Side-chain swaps in a minibinder against dynein light chain roadblock

Target sequence: MSCCFIFSPKQAEVEETLKRIQTHKGVIGTIVVNAEGIPIRTTLDNSTTVQYAGLLHQLTMKARSTVRDLDPQNDLTFLRIRSKKHEIMVAPDKEYLLIVIQNPSE

Starting binder sequence: SNKNILIIEIEFITPKLKGSGKEGKRVHFRAEFPVEGGDDEELSEEDLEKISKVFDIMLEKVKKKYLQ

Predicted complex (target, then binder):
């Protein structure tokens, strides 16, 4: 179902960034997750999206809390989890998380 | 393969350096953990449990490094 169109320069910039990231070699998929851990944009199938979104949202909340406990002015900028088969990058943006899954060798 | 290394990195910024007043600095922390599995599905139930435990260990290392 297509989203109701309300044009915003910042939203268009975000969508252009997502499209550019997805065209890079080695990028398997991208997911955008809201503050409650619900995926609102994805290029992956539903089961994979739910699996990544749930885990990465919880890990990011833990990391953000830890960083802010050290000093309330600290802010988490990204999280990377790299394994033999995949590299996962998470970039918090306001109340959203941008998740990129890619091949570690590319 | 039975020999995988899970690399977890976090980065955070402190928008204000103590004493400087205007410039933040970027702090990067990286940890490596040996794990088994990861051939087909990195987020299997076993992988999720391993990642969560390893992540907690990494966050404790961050606290120790920056706790006053």
């Amino acid at each position: 179902m297509s989203c109701c169109f309300i044009f915003s320069p910042k939203q268009a910039e975000v969508e252009e960034t997502l499209k550019r990231i997805q065209t890079h070699k080695g990028v398997i998929g991208t997911i955008v997750v809201n503050a409650e851990g619900i995926p609102i944009r994805t290029t992956l199938d539903n089961s994979t999206t739910v699996q990544y979104a749930g885990l990465l949202h919880q890990l990011t909340m833990k990391a953000r809390s830890t960083v802010r406990d050290l000093d309330p002015q600290n802010d988490l900028t990204f999280l990377r989890i790299r394994s033999k088969k995949h590299e996962i990058m998470v970039a918090p943006d306001k109340e959203y998380l941008l998740i990129v899954i890619q091949n570690p060798s590319e | 393969s039975n020999k995988n290394i899970l690399i977890i990195e976090i980065e955070f910024i402190t928008p204000k350096l103590k004493g400087s007043g205007k410039e933040g600095k970027r702090v990067h922390f990286r940890a490596e953990f040996p794990v088994e599995g990861g051939d087909d599905e990195e987020l299997s139930e076993e992988d999720l449990e391993k990642i969560s435990k390893v992540f907690d260990i990494m966050l404790e290392k961050v606290k120790k490094k920056y706790l006053q």

The site on dynein light chain roadblock combines a strand, Asp75 to Arg82, its flanking loops, and a helical face running from Gln51 to Leu70. The 68-residue binder pairs its first strand with the target strand and lays its helix across the helical face. All structures and effects described here are computed predictions, and real binding may differ. Each candidate carries one swap in the parent sequence, the best binder up to that point.

The first candidate, Phe12→Leu, alters a first-strand residue that rests against target Val67 and Asn74. Predicted affinity decreases, and the swap is dropped. Leucine reaches Val67 but not Asn74, and binder Leu59 loses target Thr66, suggesting that the larger ring fills this space better.

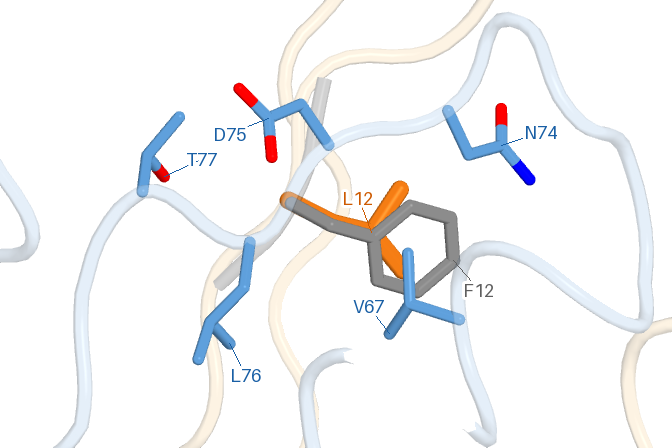
Phe12→Leu near target Val67 and Asn74, with the old side chain in gray, the new one in orange and target residues in blue. In every panel, a dashed line is a polar contact in that particular model; some don't hold up in repeat predictions, and the text doesn't count them.

His28→Met replaces a second-strand residue that grazes target Phe78. The prediction is about the same, so histidine stays. Methionine finds no lasting contact, which fits a position peripheral to the interface.

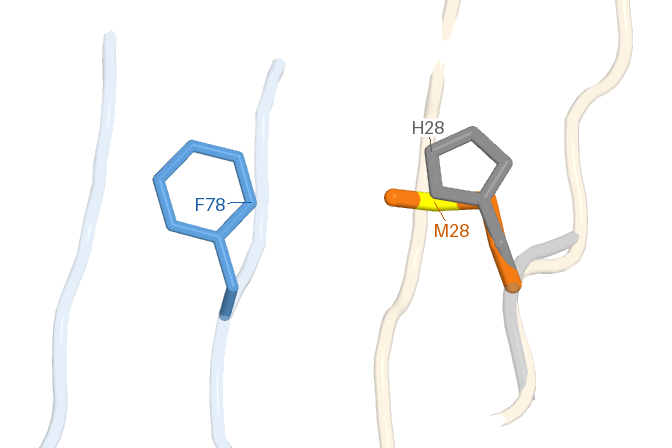
His28→Met beside target Phe78.

On the same strand, Arg26→Leu removes a charged side chain with no stable target partner. Predicted affinity hardly moves, and the parent sequence stands. Leucine only brushes target Thr77, probably too lightly to bury much surface.

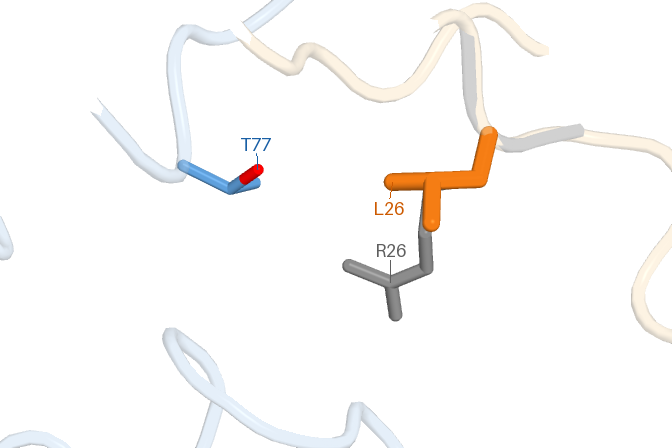
Arg26→Leu beside target Thr77.

Near the binder's C terminus, Leu67→Phe enlarges a residue in marginal contact with target Leu70. No clear predicted gain or loss follows, and leucine remains. The ring does settle against Leu70, but added contact here appears to matter little.

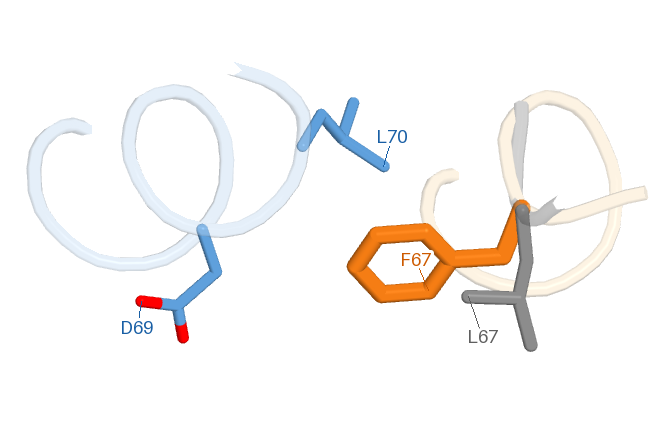
Leu67→Phe near target Asp69 and Leu70.

Ile8→Thr changes a first-strand residue that lightly touches target Leu79 and Arg80. The predicted loss is large, and the swap is rejected. The binder can no longer be placed confidently on the target. Isoleucine's sparse target contacts do not explain this; its hydrophobic bulk may instead support the fold that presents the strand.

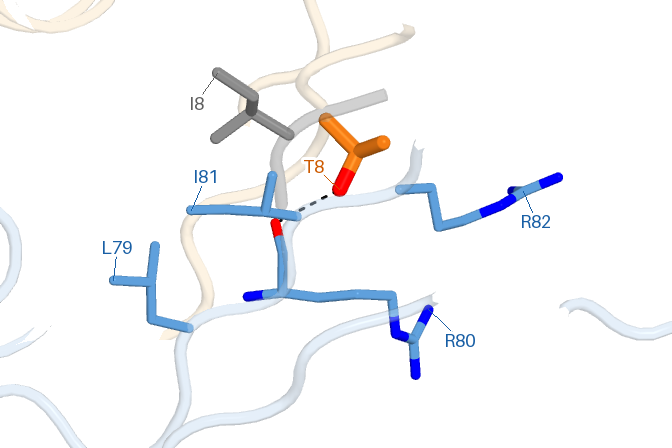
Ile8→Thr with target residues Leu79 to Arg82.

At the end of that strand, Thr14→Ser takes a methyl group from a residue hydrogen-bonded to target Asn74. Predicted affinity increases, and this candidate becomes the parent sequence. Serine keeps the bond, binder Glu41 gains a backbone hydrogen bond to target His86, and binder Ile51 shifts from target Leu55 to Ile81. The benefit may come from a small resettling of the binder, since the local contact is unchanged.

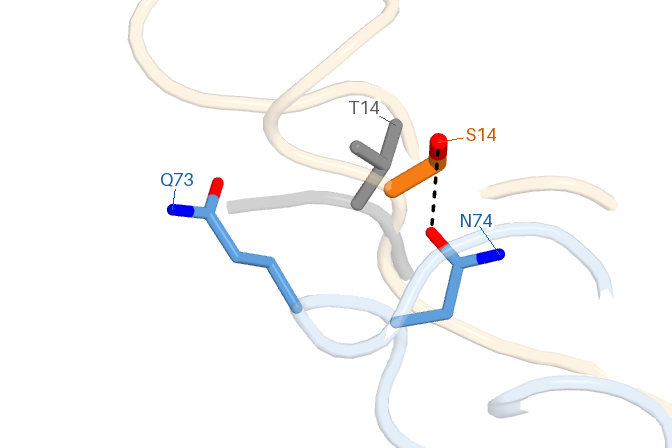
Thr14→Ser near target Gln73 and Asn74.

Leu43→Phe puts a ring in the loop before the binder's helix, where leucine lies against target Tyr52. The predicted effect is neutral, so the swap is not kept. Phenylalanine touches target Tyr52, His86 and Ile88, and binder Glu42 also meets His86, but loss of the Glu41 hydrogen bond may offset this packing.

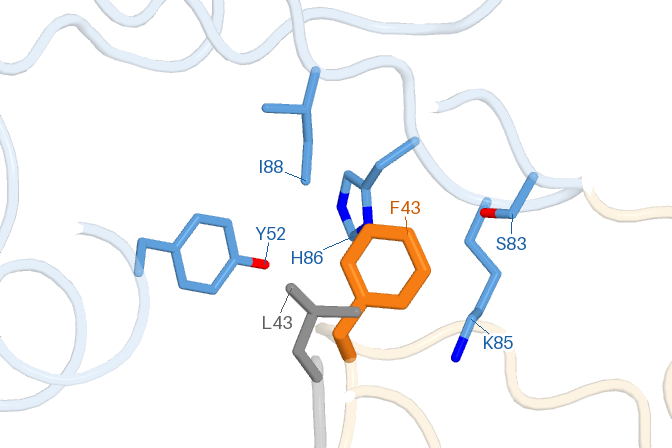
Leu43→Phe among target Tyr52, His86 and Ile88.

Pro15→Lys replaces a loop residue that sits against target Gln73. The result is a predicted loss, and proline is retained. Lysine still contacts Gln73, but the hydrogen bond from binder Ser14 to target Asn74 disappears. Proline's rigidity plausibly holds its neighbor in position.

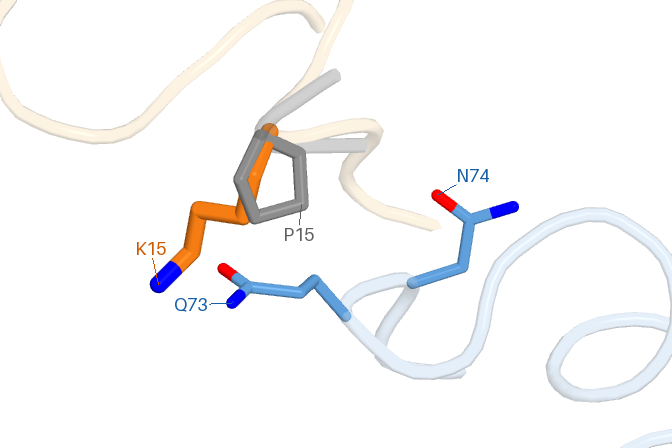
Pro15→Lys near target Gln73 and Asn74.

In the binder's helix, Leu59→Phe changes a residue nestled against target Lys62, Ala63 and Thr66. Predicted affinity decreases, leaving the parent sequence as it was. The ring loses Lys62, binder Phe55 loses Ala63, and binder Lys63 moves from target Thr66 to Leu70. The extra bulk seems to disturb the fit between the helices.

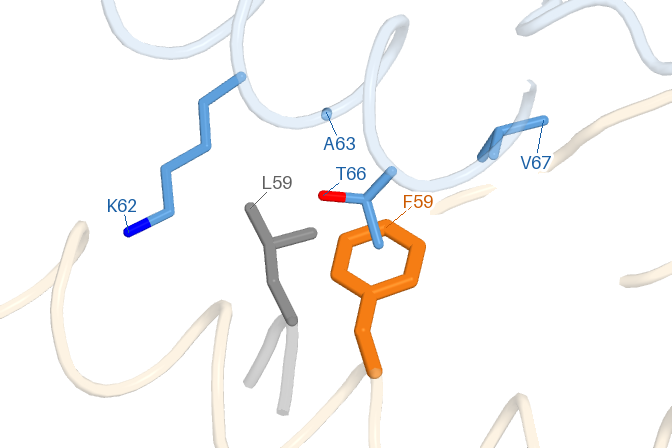
Leu59→Phe facing target Lys62, Ala63 and Thr66.

Asp39→Trp brings a large aromatic group to a loop position that skims target Lys85. Predicted affinity stays level, and the candidate is set aside. Tryptophan contacts target Ile81, His86 and Ile88 and makes a backbone hydrogen bond to His86. The contacts do not explain why this brings no advantage.

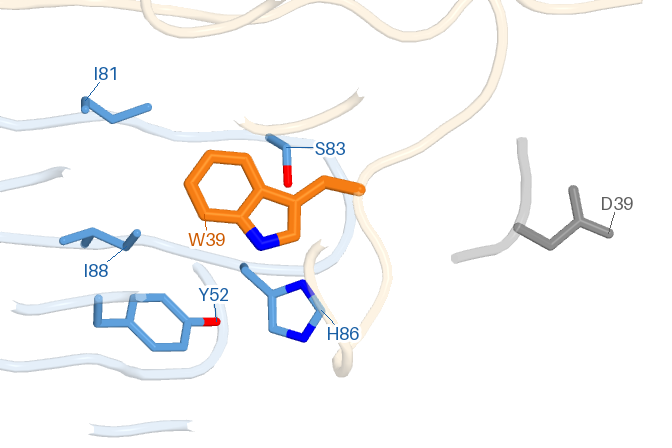
Asp39→Trp near target Ile81, His86 and Ile88, with the old binder overlaid on the new pose.

Leu67→Val shortens a residue that, in the current parent sequence, leans on target Leu70. The prediction is essentially unchanged, and leucine stays. Valine scarcely reaches Leu70, so this position appears tolerant of both smaller and larger hydrophobic groups.

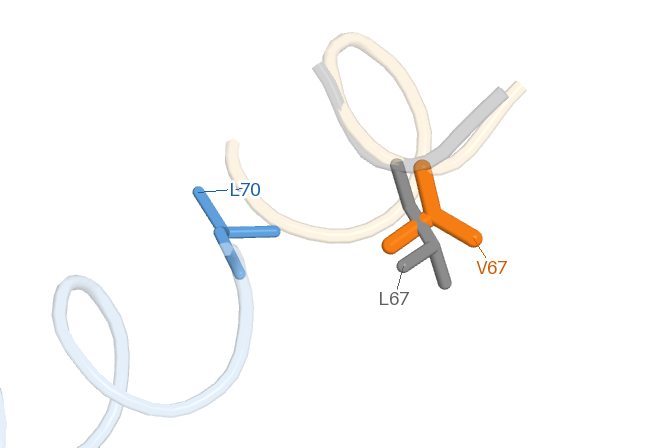
Leu67→Val beside target Leu70.

Arg26→Lys preserves the charge of a residue now just within reach of target Thr77. This makes no appreciable predicted difference and is not adopted. Lysine has no persistent target contact, suggesting that arginine's light touch contributes little.

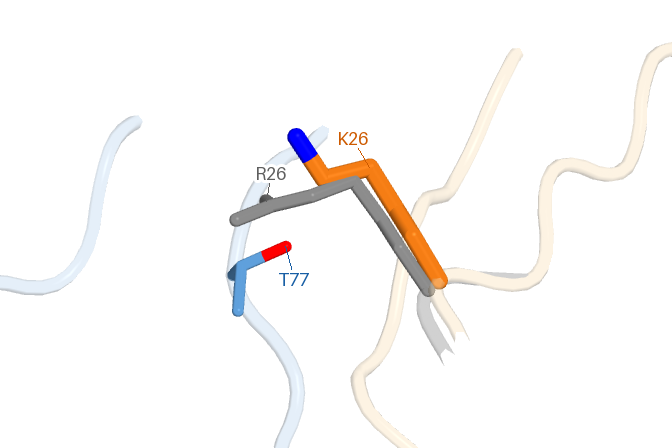
Arg26→Lys beside target Thr77.

Ile7→Val trims a strand residue that both pairs with the backbone of target Arg82 and packs against it. Predicted affinity holds steady, and the parent sequence is kept. Valine gives up the packing but retains the backbone hydrogen bond, probably the more important interaction.

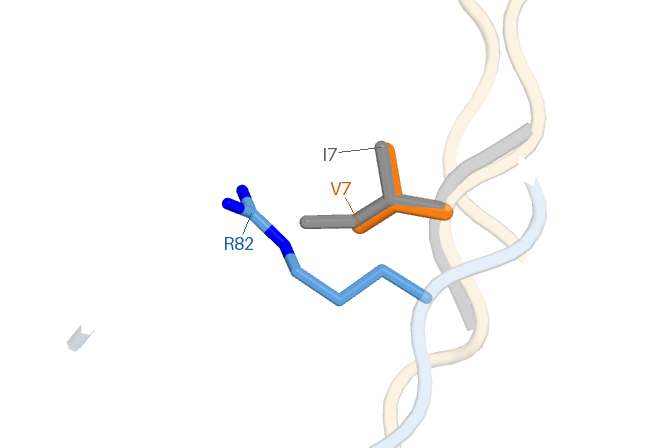
Ile7→Val beside target Arg82.

Glu9→Asp shortens a residue that engages target Arg80 through backbone pairing, packing and a salt bridge. The two sequences are predicted to bind about equally, so glutamate remains. All these interactions survive, and the shorter acid apparently reaches the arginine well enough.

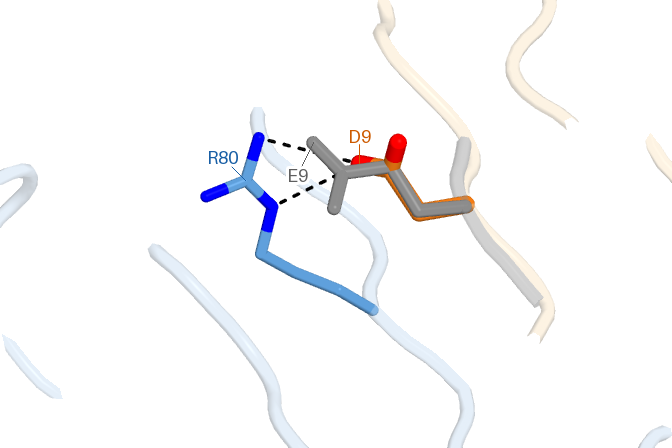
Glu9→Asp beside target Arg80.

Leu43→Tyr returns to the loop leucine that contacts target Tyr52. A predicted gain follows, and the swap joins Ser14 in the parent sequence. Tyrosine leaves Tyr52 to lie against target Ser83, Lys85, His86 and Ile88, hydrogen-bonding to the Ser83 side chain and the backbones of Ser83 and His86. Binder Asp47 gains a salt bridge to target Lys85, and binder Asn4 a hydrogen bond to target Lys84, although some first-strand packing is lost. Because phenylalanine is neutral in the same background, the hydroxyl is the likely source of the benefit.

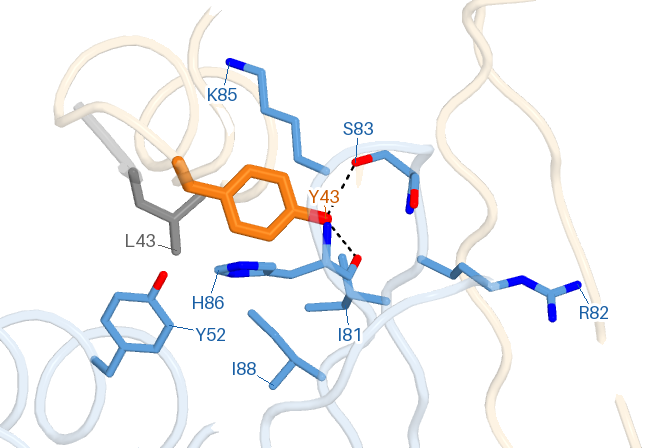
Leu43→Tyr among target Tyr52, Ser83, Lys85, His86 and Ile88.

Arg26→Lys recurs in this new background, where arginine still grazes target Thr77. Predicted affinity is little altered, and arginine stays. Lysine again lacks a steady partner, consistent with a minor role for this position.

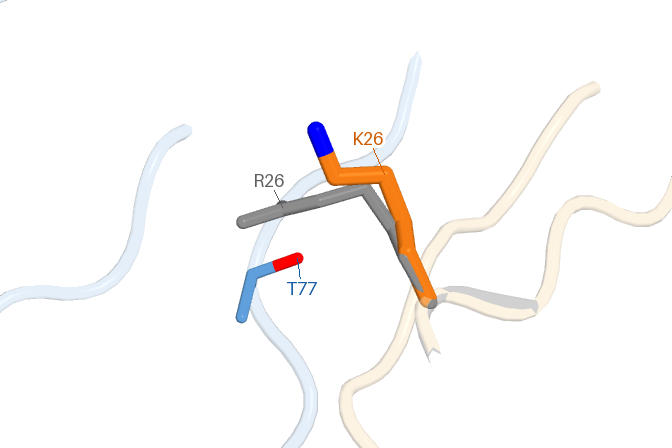
Arg26→Lys and target Thr77.

Gly37→Met adds a side chain where the binder's loop makes only glancing contact with target Lys84. Predicted affinity increases, and methionine is carried forward. It rests against target Lys85, to which binder Gly38 and Asp40 gain backbone hydrogen bonds, while binder Leu6 meets target Ile81. A better-seated loop may outweigh the loss of the bonds from binder Asn4 to target Lys84 and from binder Tyr43 to the target Ser83 backbone.

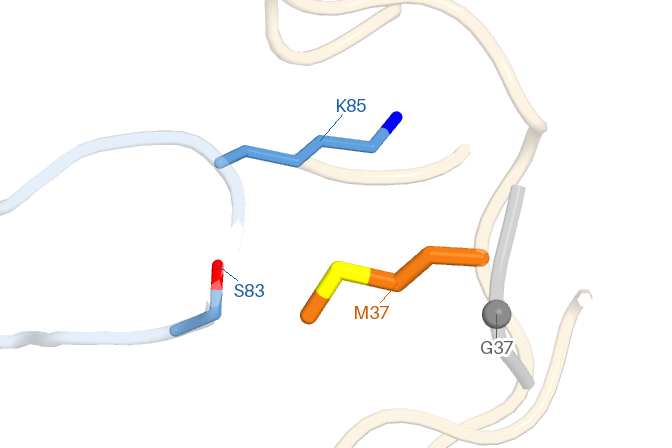
Gly37→Met near target Ser83 and Lys85, with the old binder overlaid on the new pose.

Glu11→Phe replaces an acid whose backbone pairs with target Thr77 and Phe78. The prediction shows no real change, so the swap is left out. The pairing persists and the ring adds packing against Phe78, suggesting that this position works mainly through its backbone.

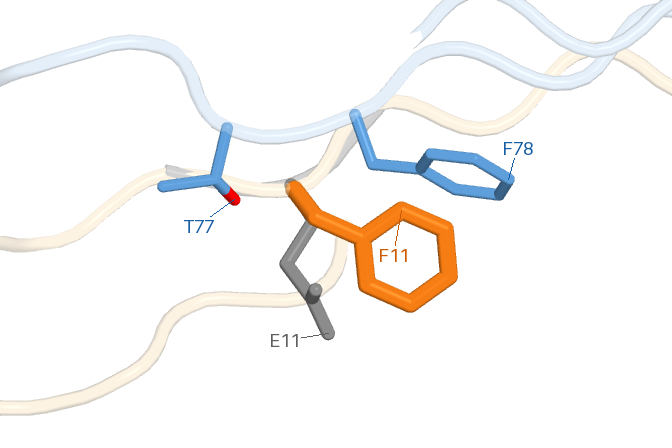
Glu11→Phe beside target Thr77 and Phe78.

Lys16→Gln removes the charge from a loop residue lying against target Asp71. Predicted affinity is comparable, and lysine is retained. Glutamine keeps that contact and hydrogen-bonds to target Asp71 and Asn74, perhaps only making up for lost charge attraction.

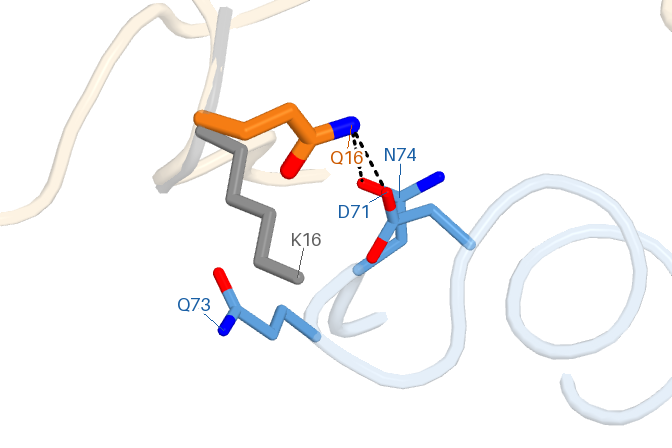
Lys16→Gln near target Asp71, Gln73 and Asn74.

The best design overall combines Thr14→Ser, Leu43→Tyr and Gly37→Met. It shows a large predicted gain over the start, and its interface is modelled with confidence.

Final binder sequence: SNKNILIIEIEFISPKLKGSGKEGKRVHFRAEFPVEMGDDEEYSEEDLEKISKVFDIMLEKVKKKYLQ

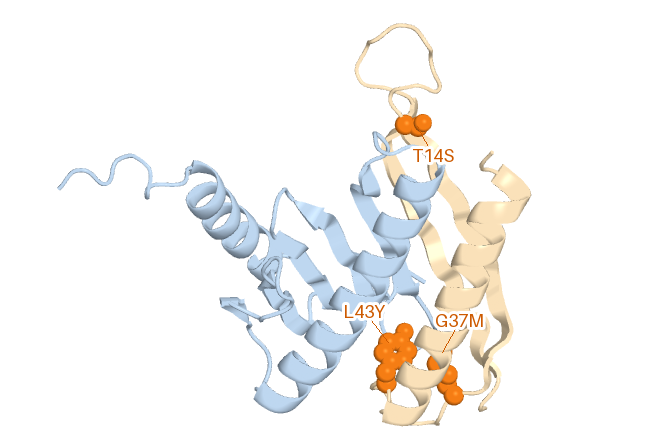
The final complex, with the target in pale blue, the binder in pale orange and side chains that differ from the start as orange spheres.

Against this target, the predictions favor a binder strand whose positions 7, 9, 11 and 13 pair with the target backbone from Arg82 to Asp75, with either acid at 9 facing target Arg80. In and just beyond that strand they prefer hydrophobic isoleucine at 8, an aromatic ring at 12, small polar serine at 14 and proline at 15. On the binder's helix, Phe55 and Leu59 cover the target's helical face, while Asp47 and Asp56 pair with target Lys85 and Lys62, although of these only Leu59 is varied. The target loop from Ser83 to His86 is best served by methionine at binder position 37 and a hydrogen-bonding tyrosine ring at 43.

The predictions argue against polar threonine at binder position 8, the smaller leucine at 12, flexible lysine at 15 and bulky phenylalanine at 59. The swaps tried at 7, 9, 11, 16, 26, 28, 39 and 67 leave predicted affinity about the same even where they add contacts, so extra contact alone is a poor reason to keep a swap.